Fitting a nanobody to a bacteriophage head-to-tail stopper

The surface covered by the nanobody combines exposed loop backbone, small hydrophobic patches and a short helix bearing both acidic and basic side chains. It belongs to the head-to-tail stopper protein of a tailed phage (Caudoviricetes). All structures and binding effects described here are predicted by computer, and none has been measured.

Target sequence: MSGSMRLHNPGQFEQVFDTAGHVLAGGESRVVTETDDYTDTLISRGVILSSPAEPSLIARRKKTTPQAGTTEGN

Starting nanobody: QVQLQESGGGLVQPGGSLRLSCAASGDVSSINLMGWYRQSPGKQRELVATIISIGGKSHVYSVKGRFTISRENAKNAWYLQMNSLKPEDTGVYYCHAQSDFTPRSWGQGTQVTVSS

Here is the predicted structure of the unmutated complex.
């Protein structure tokens, strides 16, 4: 998994957010594992907002340990 | 706002082909995604194909390789070419458009019937 991200629709109207037709209702947030060019375009235009999906509080420790020594099984 | 009108549905034998058309009017320059959906009796509406225009570049996606979405040179019409049709493709086909920050627009639907 290349990392999850959280998408949020801050507007009033539902939006199709990828080419596969997935929908975010107004005010909805959803964790996704991949995006496509349309998703990326909506993010760049501010229609959909993105942030790291891993909870920032739990993930605060992250930079120092796992990625440096990870082989498999992780 | 965008107004959408489908046409081209009908009765066809299995293995046959149909070409659906979607005519758009109103603020058509603001559309960045056009899609075709279908709905079979008793089921939810499902995606069939999308075409997205980003920065002068088009991205096409289709759920089935037998279906191809395309855009007319006049820019106000989109098409769904459906080949090798099967009875499971029977349903009402809806054209759908999306612009940034606006409600999704839908056509009224066109019936496609594939009779064995």
């Amino acid at each position: 998994m290349s990392g999850s991200m959280r998408l949020h629709n801050p507007g009033q109207f539902e939006q199709v957010f990828d080419t596969a037709g997935h929908v975010l209702a107004g005010g909805e947030s959803r964790v996704v594992t991949e995006t496509d060019d349309y998703t990326d375009t909506l993010i760049s235009r501010g229609v959909i907002l993105s942030s790291p999906a891993e909870p920032s509080l739990i993930a605060r420790r992250k930079k120092t340990t796992p990625q440096a020594g990870t082989t498999e099984g992780n | 706002q965008v107004q959408l009108q489908e046409s081209g549905g009908g009765l066809v034998q299995p293995g046959g082909s149909l070409r659906l058309s979607c005519a758009a009017s109103g603020d058509v320059s603001s559309i960045n995604l056009m899609g075709w959906y279908r709905q079979s009796p008793g089921k939810q509406r499902e995606l069939v194909a999308t075409i997205i225009s980003i920065g002068g570049k088009s991205h096409v996606y289709s759920v089935k390789g037998r279906f191809t979405i395309s855009r007319e040179n006049a820019k106000n019409a989109w098409y769904l070419q459906m080949n090798s049709l099967k009875p499971e493709d029977t349903g009402v086909y809806y054209c759908h458009a999306q612009s940034d920050f606006t409600p999704r627009s839908w056509g009224q639907g066109t019936q496609v019937t594939v009779s064995s």

Residues are numbered sequentially along each chain, without an antibody numbering scheme. The nanobody's CDR3 lies along the target's loop residues Phe13 to Val16 and reaches Arg45 to Val47. CDR1 meets the target's helical Tyr38, while CDR2 and nearby framework cover Thr19, Ala20 and Asp37. Mutations are always in the nanobody, and each step is compared with the current lead, initially the starting design.

The first step, Gln98→Leu/Ser99→Asn in CDR3, gives a predicted loss. Gln98 hydrogen-bonds to the target's Gln15, Tyr38 and Val16 backbone, whereas Ser99 only grazes Gln15. The variant cannot be placed with confidence. Leucine's side chain forms no hydrogen bonds, which makes it the likelier cause.

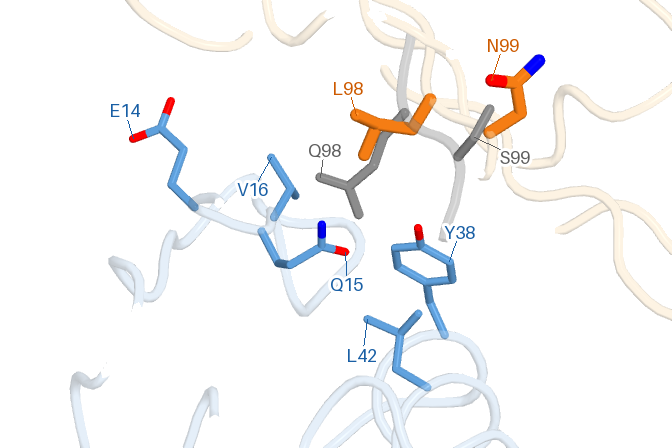
Gln98→Leu/Ser99→Asn, overlaid on the earlier pose near Gln15, Val16 and Tyr38, with old side chains gray, new ones orange and target residues blue. Here and below, any dashes link polar atoms that lie close in one sampled model; the discussion ignores those that don't recur across predictions.

With Ile54→Ser/Thr102→Arg, the design ranks higher and becomes the current lead. CDR2 position 54 gives up its contact with the target's Asp37, and CDR3 position 102 keeps its backbone hydrogen bond to Gln15. Elsewhere, the nanobody's Ser58 settles against Thr19, its Tyr61 leaves Thr19 and Ala20, and its Gln98 loses the bond to Gln15. These shifts do not clearly explain the gain.

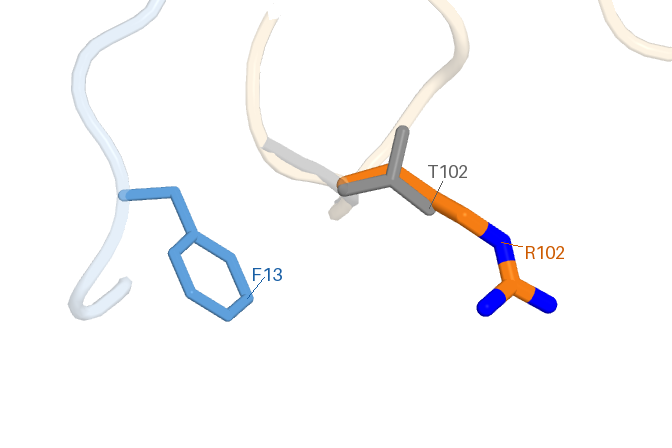
Thr102→Arg beside the target's Phe13.

Ser58→Gly/Arg104→Asp brings a large predicted loss, and the binding orientation becomes uncertain. In the lead, Ser58 touches the target's Thr19, while Arg104 of CDR3 lies across Val16 and forms a salt bridge with Glu14. Aspartate would probably repel that glutamate, and glycine leaves no side chain to meet Thr19.

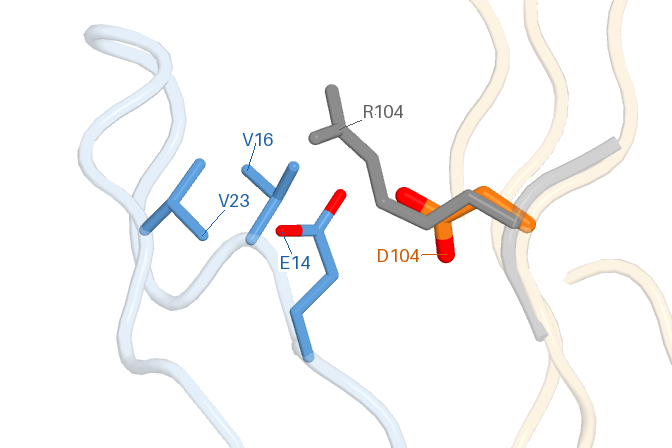
Arg104→Asp, overlaid on the earlier pose near the target's Glu14 and Val16.

Asn32→Asp/Arg102→Thr is less likely to bind, by the model. In CDR1, position 32 stays against the target's Tyr38 and exchanges a hydrogen bond to Arg45 for a salt bridge. Thr102, however, only brushes Phe13 and Gln15, and the backbone bond is gone. The new charge pair may not repay that loss, although threonine did make the bond in the starting design.

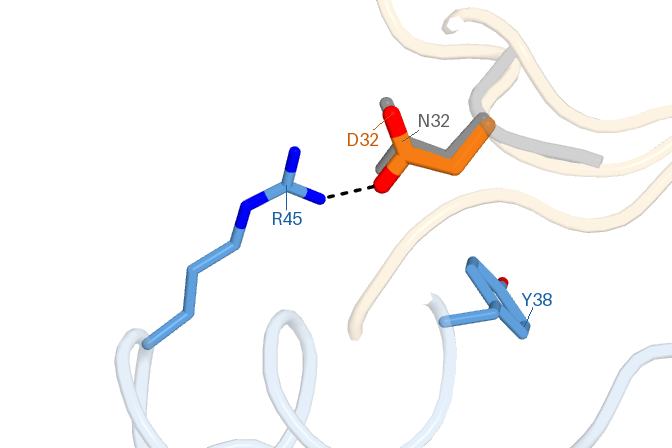
Asn32→Asp with the target's Tyr38 and Arg45.

Next, Asn32→Arg/Phe101→Val ranks far lower. No reliable complex emerges, but the old contacts suggest two problems. Arginine puts a positive charge where Asn32 bonded to the target's Arg45, and valine is probably too short to cover Gly46 and Val47 as the CDR3 phenylalanine does.

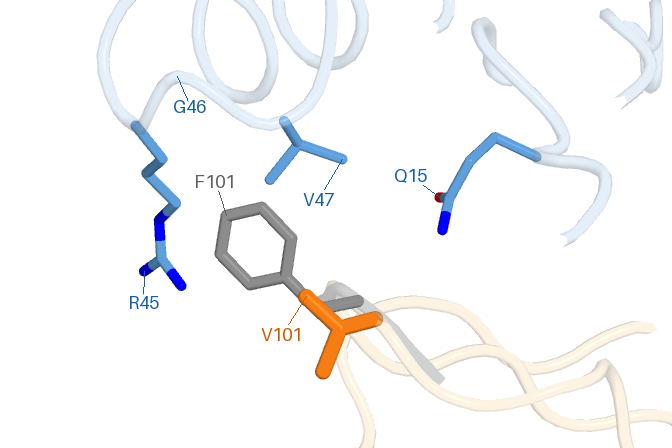
Phe101→Val near the target's Arg45, Gly46 and Val47.

For Asn32→Trp/Thr50→Gln, the result is a predicted loss. The nanobody binds in a different modelled orientation, with Trp32 leaving the target's Tyr38 for Thr41, Leu42, Arg45 and Val47. In CDR2, Thr50's hydrogen bond to the Thr19 backbone gives way to Gln50 bonding with Gln15 and Tyr38 and touching Val16. Plentiful new contacts need not compensate for a displaced interface.

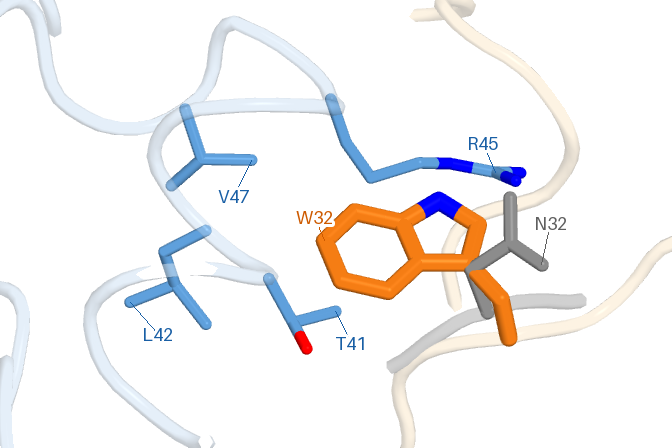
Asn32→Trp near the target's Thr41, Leu42, Arg45 and Val47, with the old binder overlaid on the new pose.

Asn32→Trp/Thr50→His produces a large predicted loss, with no dependable placement. Both residues are bulkier than those that met the target's Tyr38, Arg45 and Thr19. Since Trp32 is shared with the previous step, histidine appears less tolerable than glutamine at position 50 in this setting.

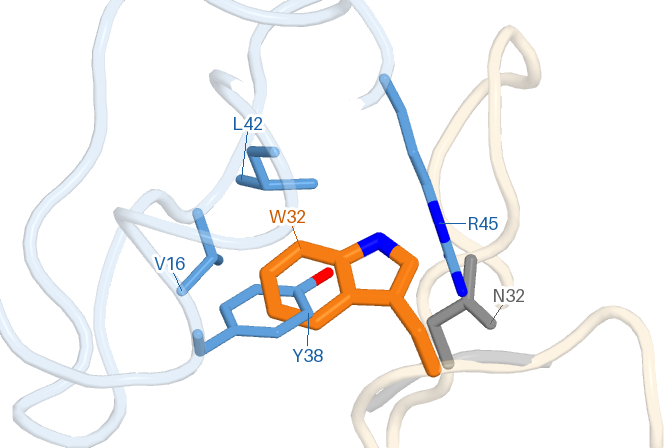
Asn32→Trp, overlaid on the earlier pose near the target's Tyr38, Leu42 and Arg45.

The CDR2 pair Gly56→Arg/Ser58→Arg gives a predicted gain and is carried forward. Gly56 had no lasting contact, but Arg56 reaches the target's Asp37 and forms a salt bridge. Arg58 extends its position's contact from Thr19 to Ala20. Added positive charge plausibly suits this acidic end of the helix, though either mutation could contribute.

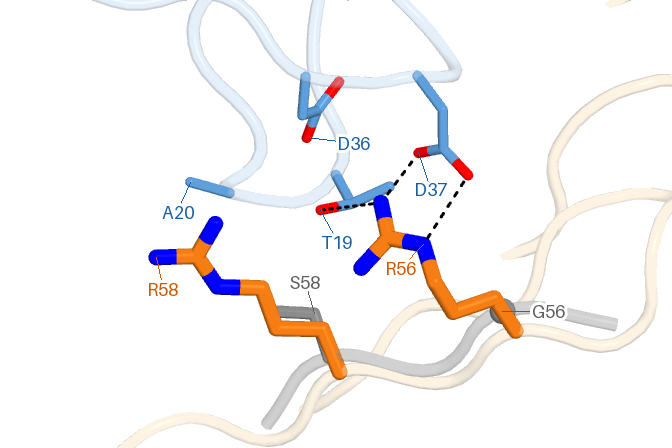
Gly56→Arg/Ser58→Arg with the target's Thr19, Ala20, Asp36 and Asp37.

Asn32→Thr/Arg58→Val is more likely to bind, by the model, and takes over as the current lead. Where Asn32 now simply rests against the target's Tyr38, Thr32 hydrogen-bonds to it. Val58 gives up Ala20 but keeps Thr19, whose methyl group suits a small nonpolar neighbour. The exchange suggests that arginine at 58 is dispensable.

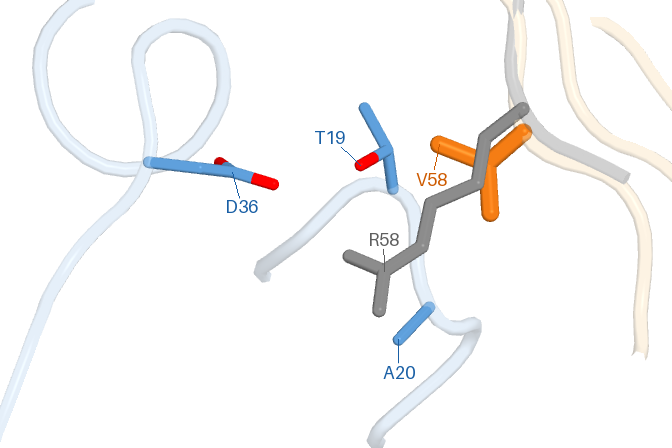
Arg58→Val near the target's Thr19 and Ala20.

Ser54→Ile/Val58→Arg leaves the ranking essentially unchanged, so the lead stays. Ser54 only skims the target's Asp37 and Val58 touches Thr19, while neither replacement holds a contact. The nanobody's Thr50 also stops nestling against Thr19. These peripheral contacts seem to matter little.

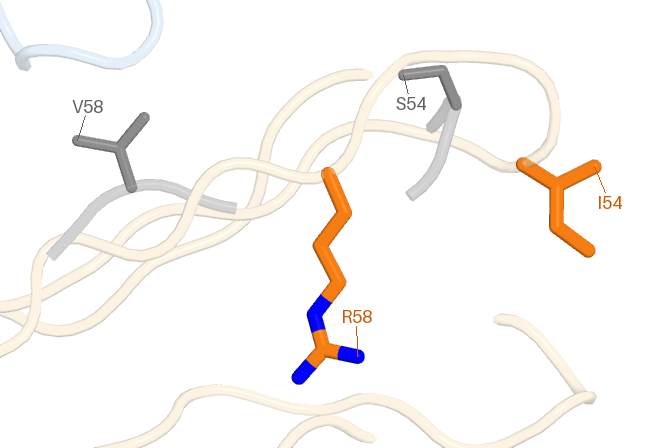
Ser54→Ile/Val58→Arg, with the old binder overlaid on the new pose and no target residue near enough to draw.

A large predicted loss follows Thr50→Val/Pro103→Phe, and the model finds no convincing arrangement. Valine resembles threonine in shape but lacks the hydroxyl for bonding to the target's Thr19 backbone. Pro103 rests against Phe13 and probably stiffens CDR3, a role that phenylalanine would not fill.

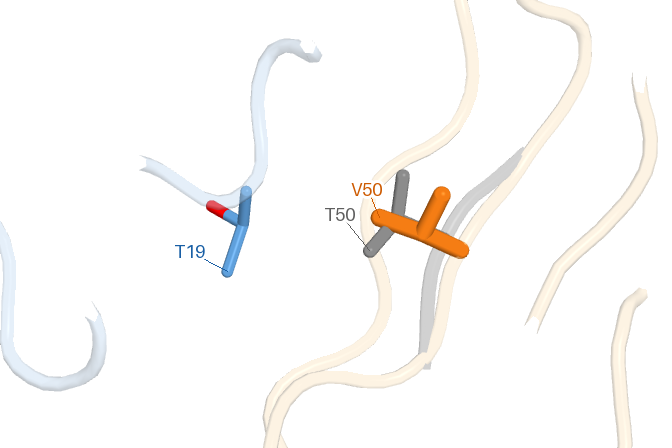
Thr50→Val, overlaid on the earlier pose beside the target's Thr19.

Gln98→Gly/Arg104→Lys ranks much lower. Its contacts cannot be reliably assigned, but glycine removes the side chain that bonds to the target's Tyr38 and Val16 backbone. Lysine keeps the charge facing Glu14, yet lacks arginine's broad, flat end. Retaining that charge is not enough to rescue this pair.

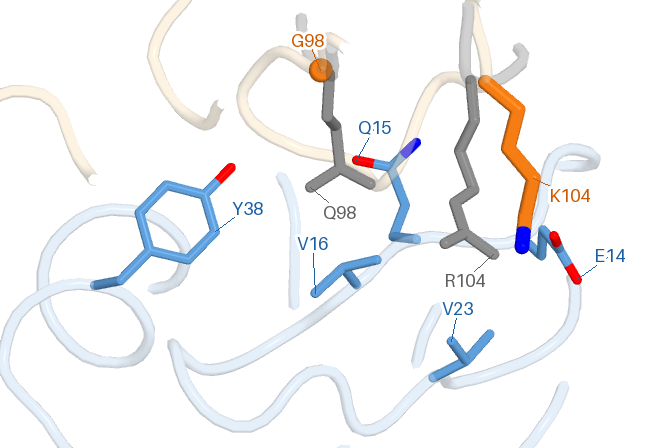
Gln98→Gly/Arg104→Lys, overlaid on the earlier pose near the target's Glu14, Gln15, Val16 and Tyr38.

Ser54→Gln/Asp100→Ile makes the design less likely to bind, by the model. Position 54 trades a glancing contact with the target's Asp37 for one with Thr41. In CDR3, Ile100 still touches Val47 but forfeits the salt bridge to Arg45, the likeliest cost. The nanobody's Ile52 also leaves Thr19, and added contacts from Thr32 to Tyr38 and from Gln98 to Gln15 do not compensate.

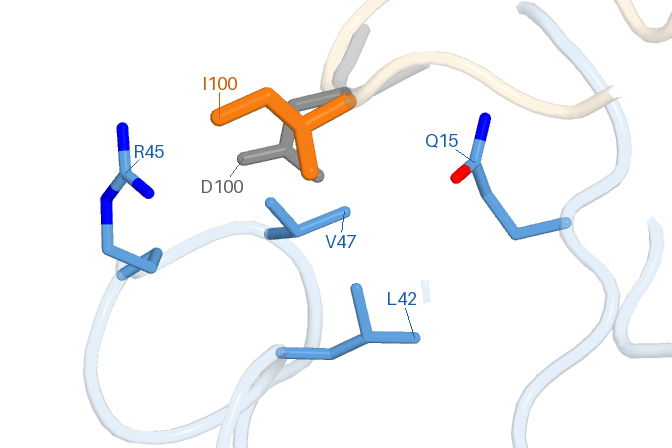
Asp100→Ile near the target's Arg45 and Val47.

In CDR1, Thr32→Leu/Leu33→His causes a large predicted loss and leaves the placement unresolved. Leucine cannot replace Thr32's hydrogen bond to the target's Tyr38. Histidine brings a polar ring to where Leu33 fits against Val16 and Tyr38, probably a poor match for that hydrophobic patch.

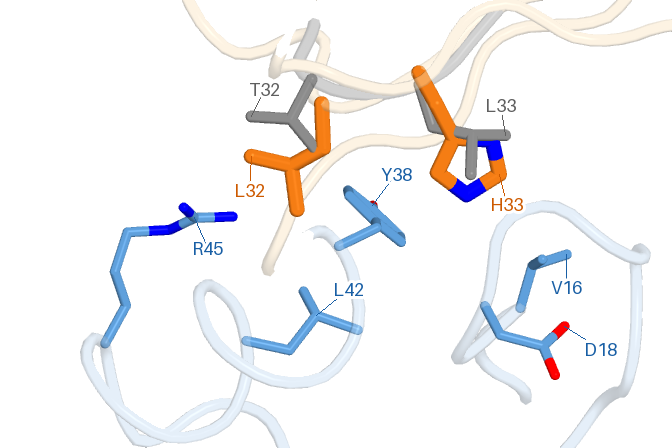
Thr32→Leu/Leu33→His, overlaid on the earlier pose near the target's Val16 and Tyr38.

Thr50→Phe/Phe101→Tyr is much less likely to bind, by the model. Phe50 touches the target's Val16, Thr19 and Gly21 but loses the bond to the Thr19 backbone. Tyr101 keeps Val47 and swaps contact with Gly46 for a hydrogen bond to the Arg45 backbone. A ring covering an unpaired backbone group at Thr19 could account for the decline.

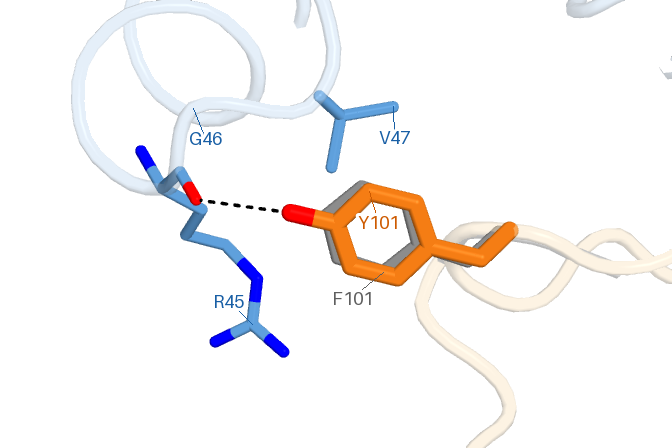
Phe101→Tyr with the target's Arg45, Gly46 and Val47.

Ile52→Leu/Arg104→Ile also ranks far lower, without a trustworthy structure. Ile52 of CDR2 spans the target's Thr19 and Tyr38, where leucine's different branching may fit less well. Isoleucine at 104 might still cover Val16 but cannot pair with Glu14.

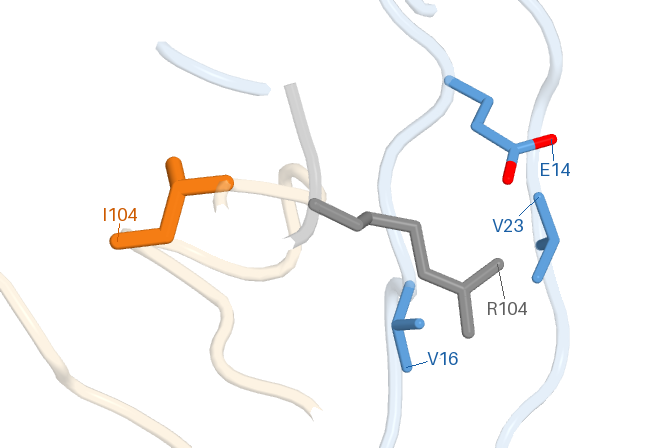
Arg104→Ile, overlaid on the earlier pose near the target's Glu14 and Val16.

The best design overall is the lead from the ninth step, which carries Asn32→Thr/Ile54→Ser/Gly56→Arg/Ser58→Val/Thr102→Arg. It ranks far higher than the start, and its interface is predicted with confidence.

Final nanobody: QVQLQESGGGLVQPGGSLRLSCAASGDVSSITLMGWYRQSPGKQRELVATIISSGRKVHVYSVKGRFTISRENAKNAWYLQMNSLKPEDTGVYYCHAQSDFRPRSWGQGTQVTVSS

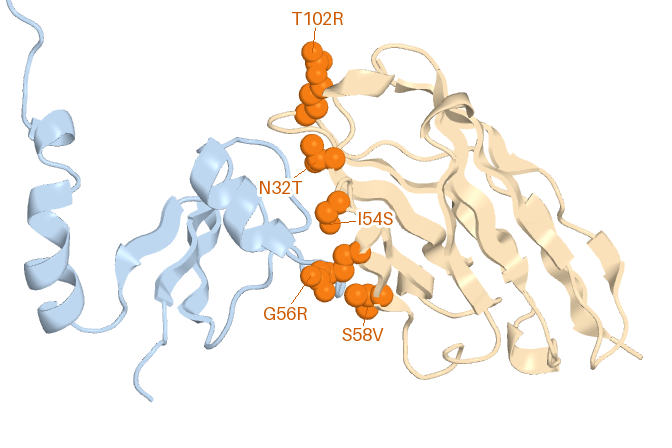
The final complex, with the target pale blue, the nanobody pale orange and side chains that differ from the start as orange spheres.

Because every step changes two residues, individual preferences remain inferences. The predictions favor complementary charges around the site, with the nanobody's Arg104 facing Glu14, Asp100 facing Arg45 and Arg56 facing Asp37. Within that rim, they favor well-fitted polar groups: Gln98 for Tyr38 and the Val16 backbone, Thr50 for the Thr19 backbone and Thr32 for Tyr38, along with Arg102's backbone bond to Gln15. Nonpolar coverage comes from Leu33 against Val16 and Tyr38, Ile52 against Thr19 and Tyr38, Phe101 over Gly46 and Val47, and Pro103 beside Phe13.

Positions 54 and 58 appear more forgiving. The changes to avoid, by these predictions, are bulky side chains at 32 or 50, removal of the hydrogen-bonding groups at 50 or 98, loss of the acid at 100, and replacement of Arg104.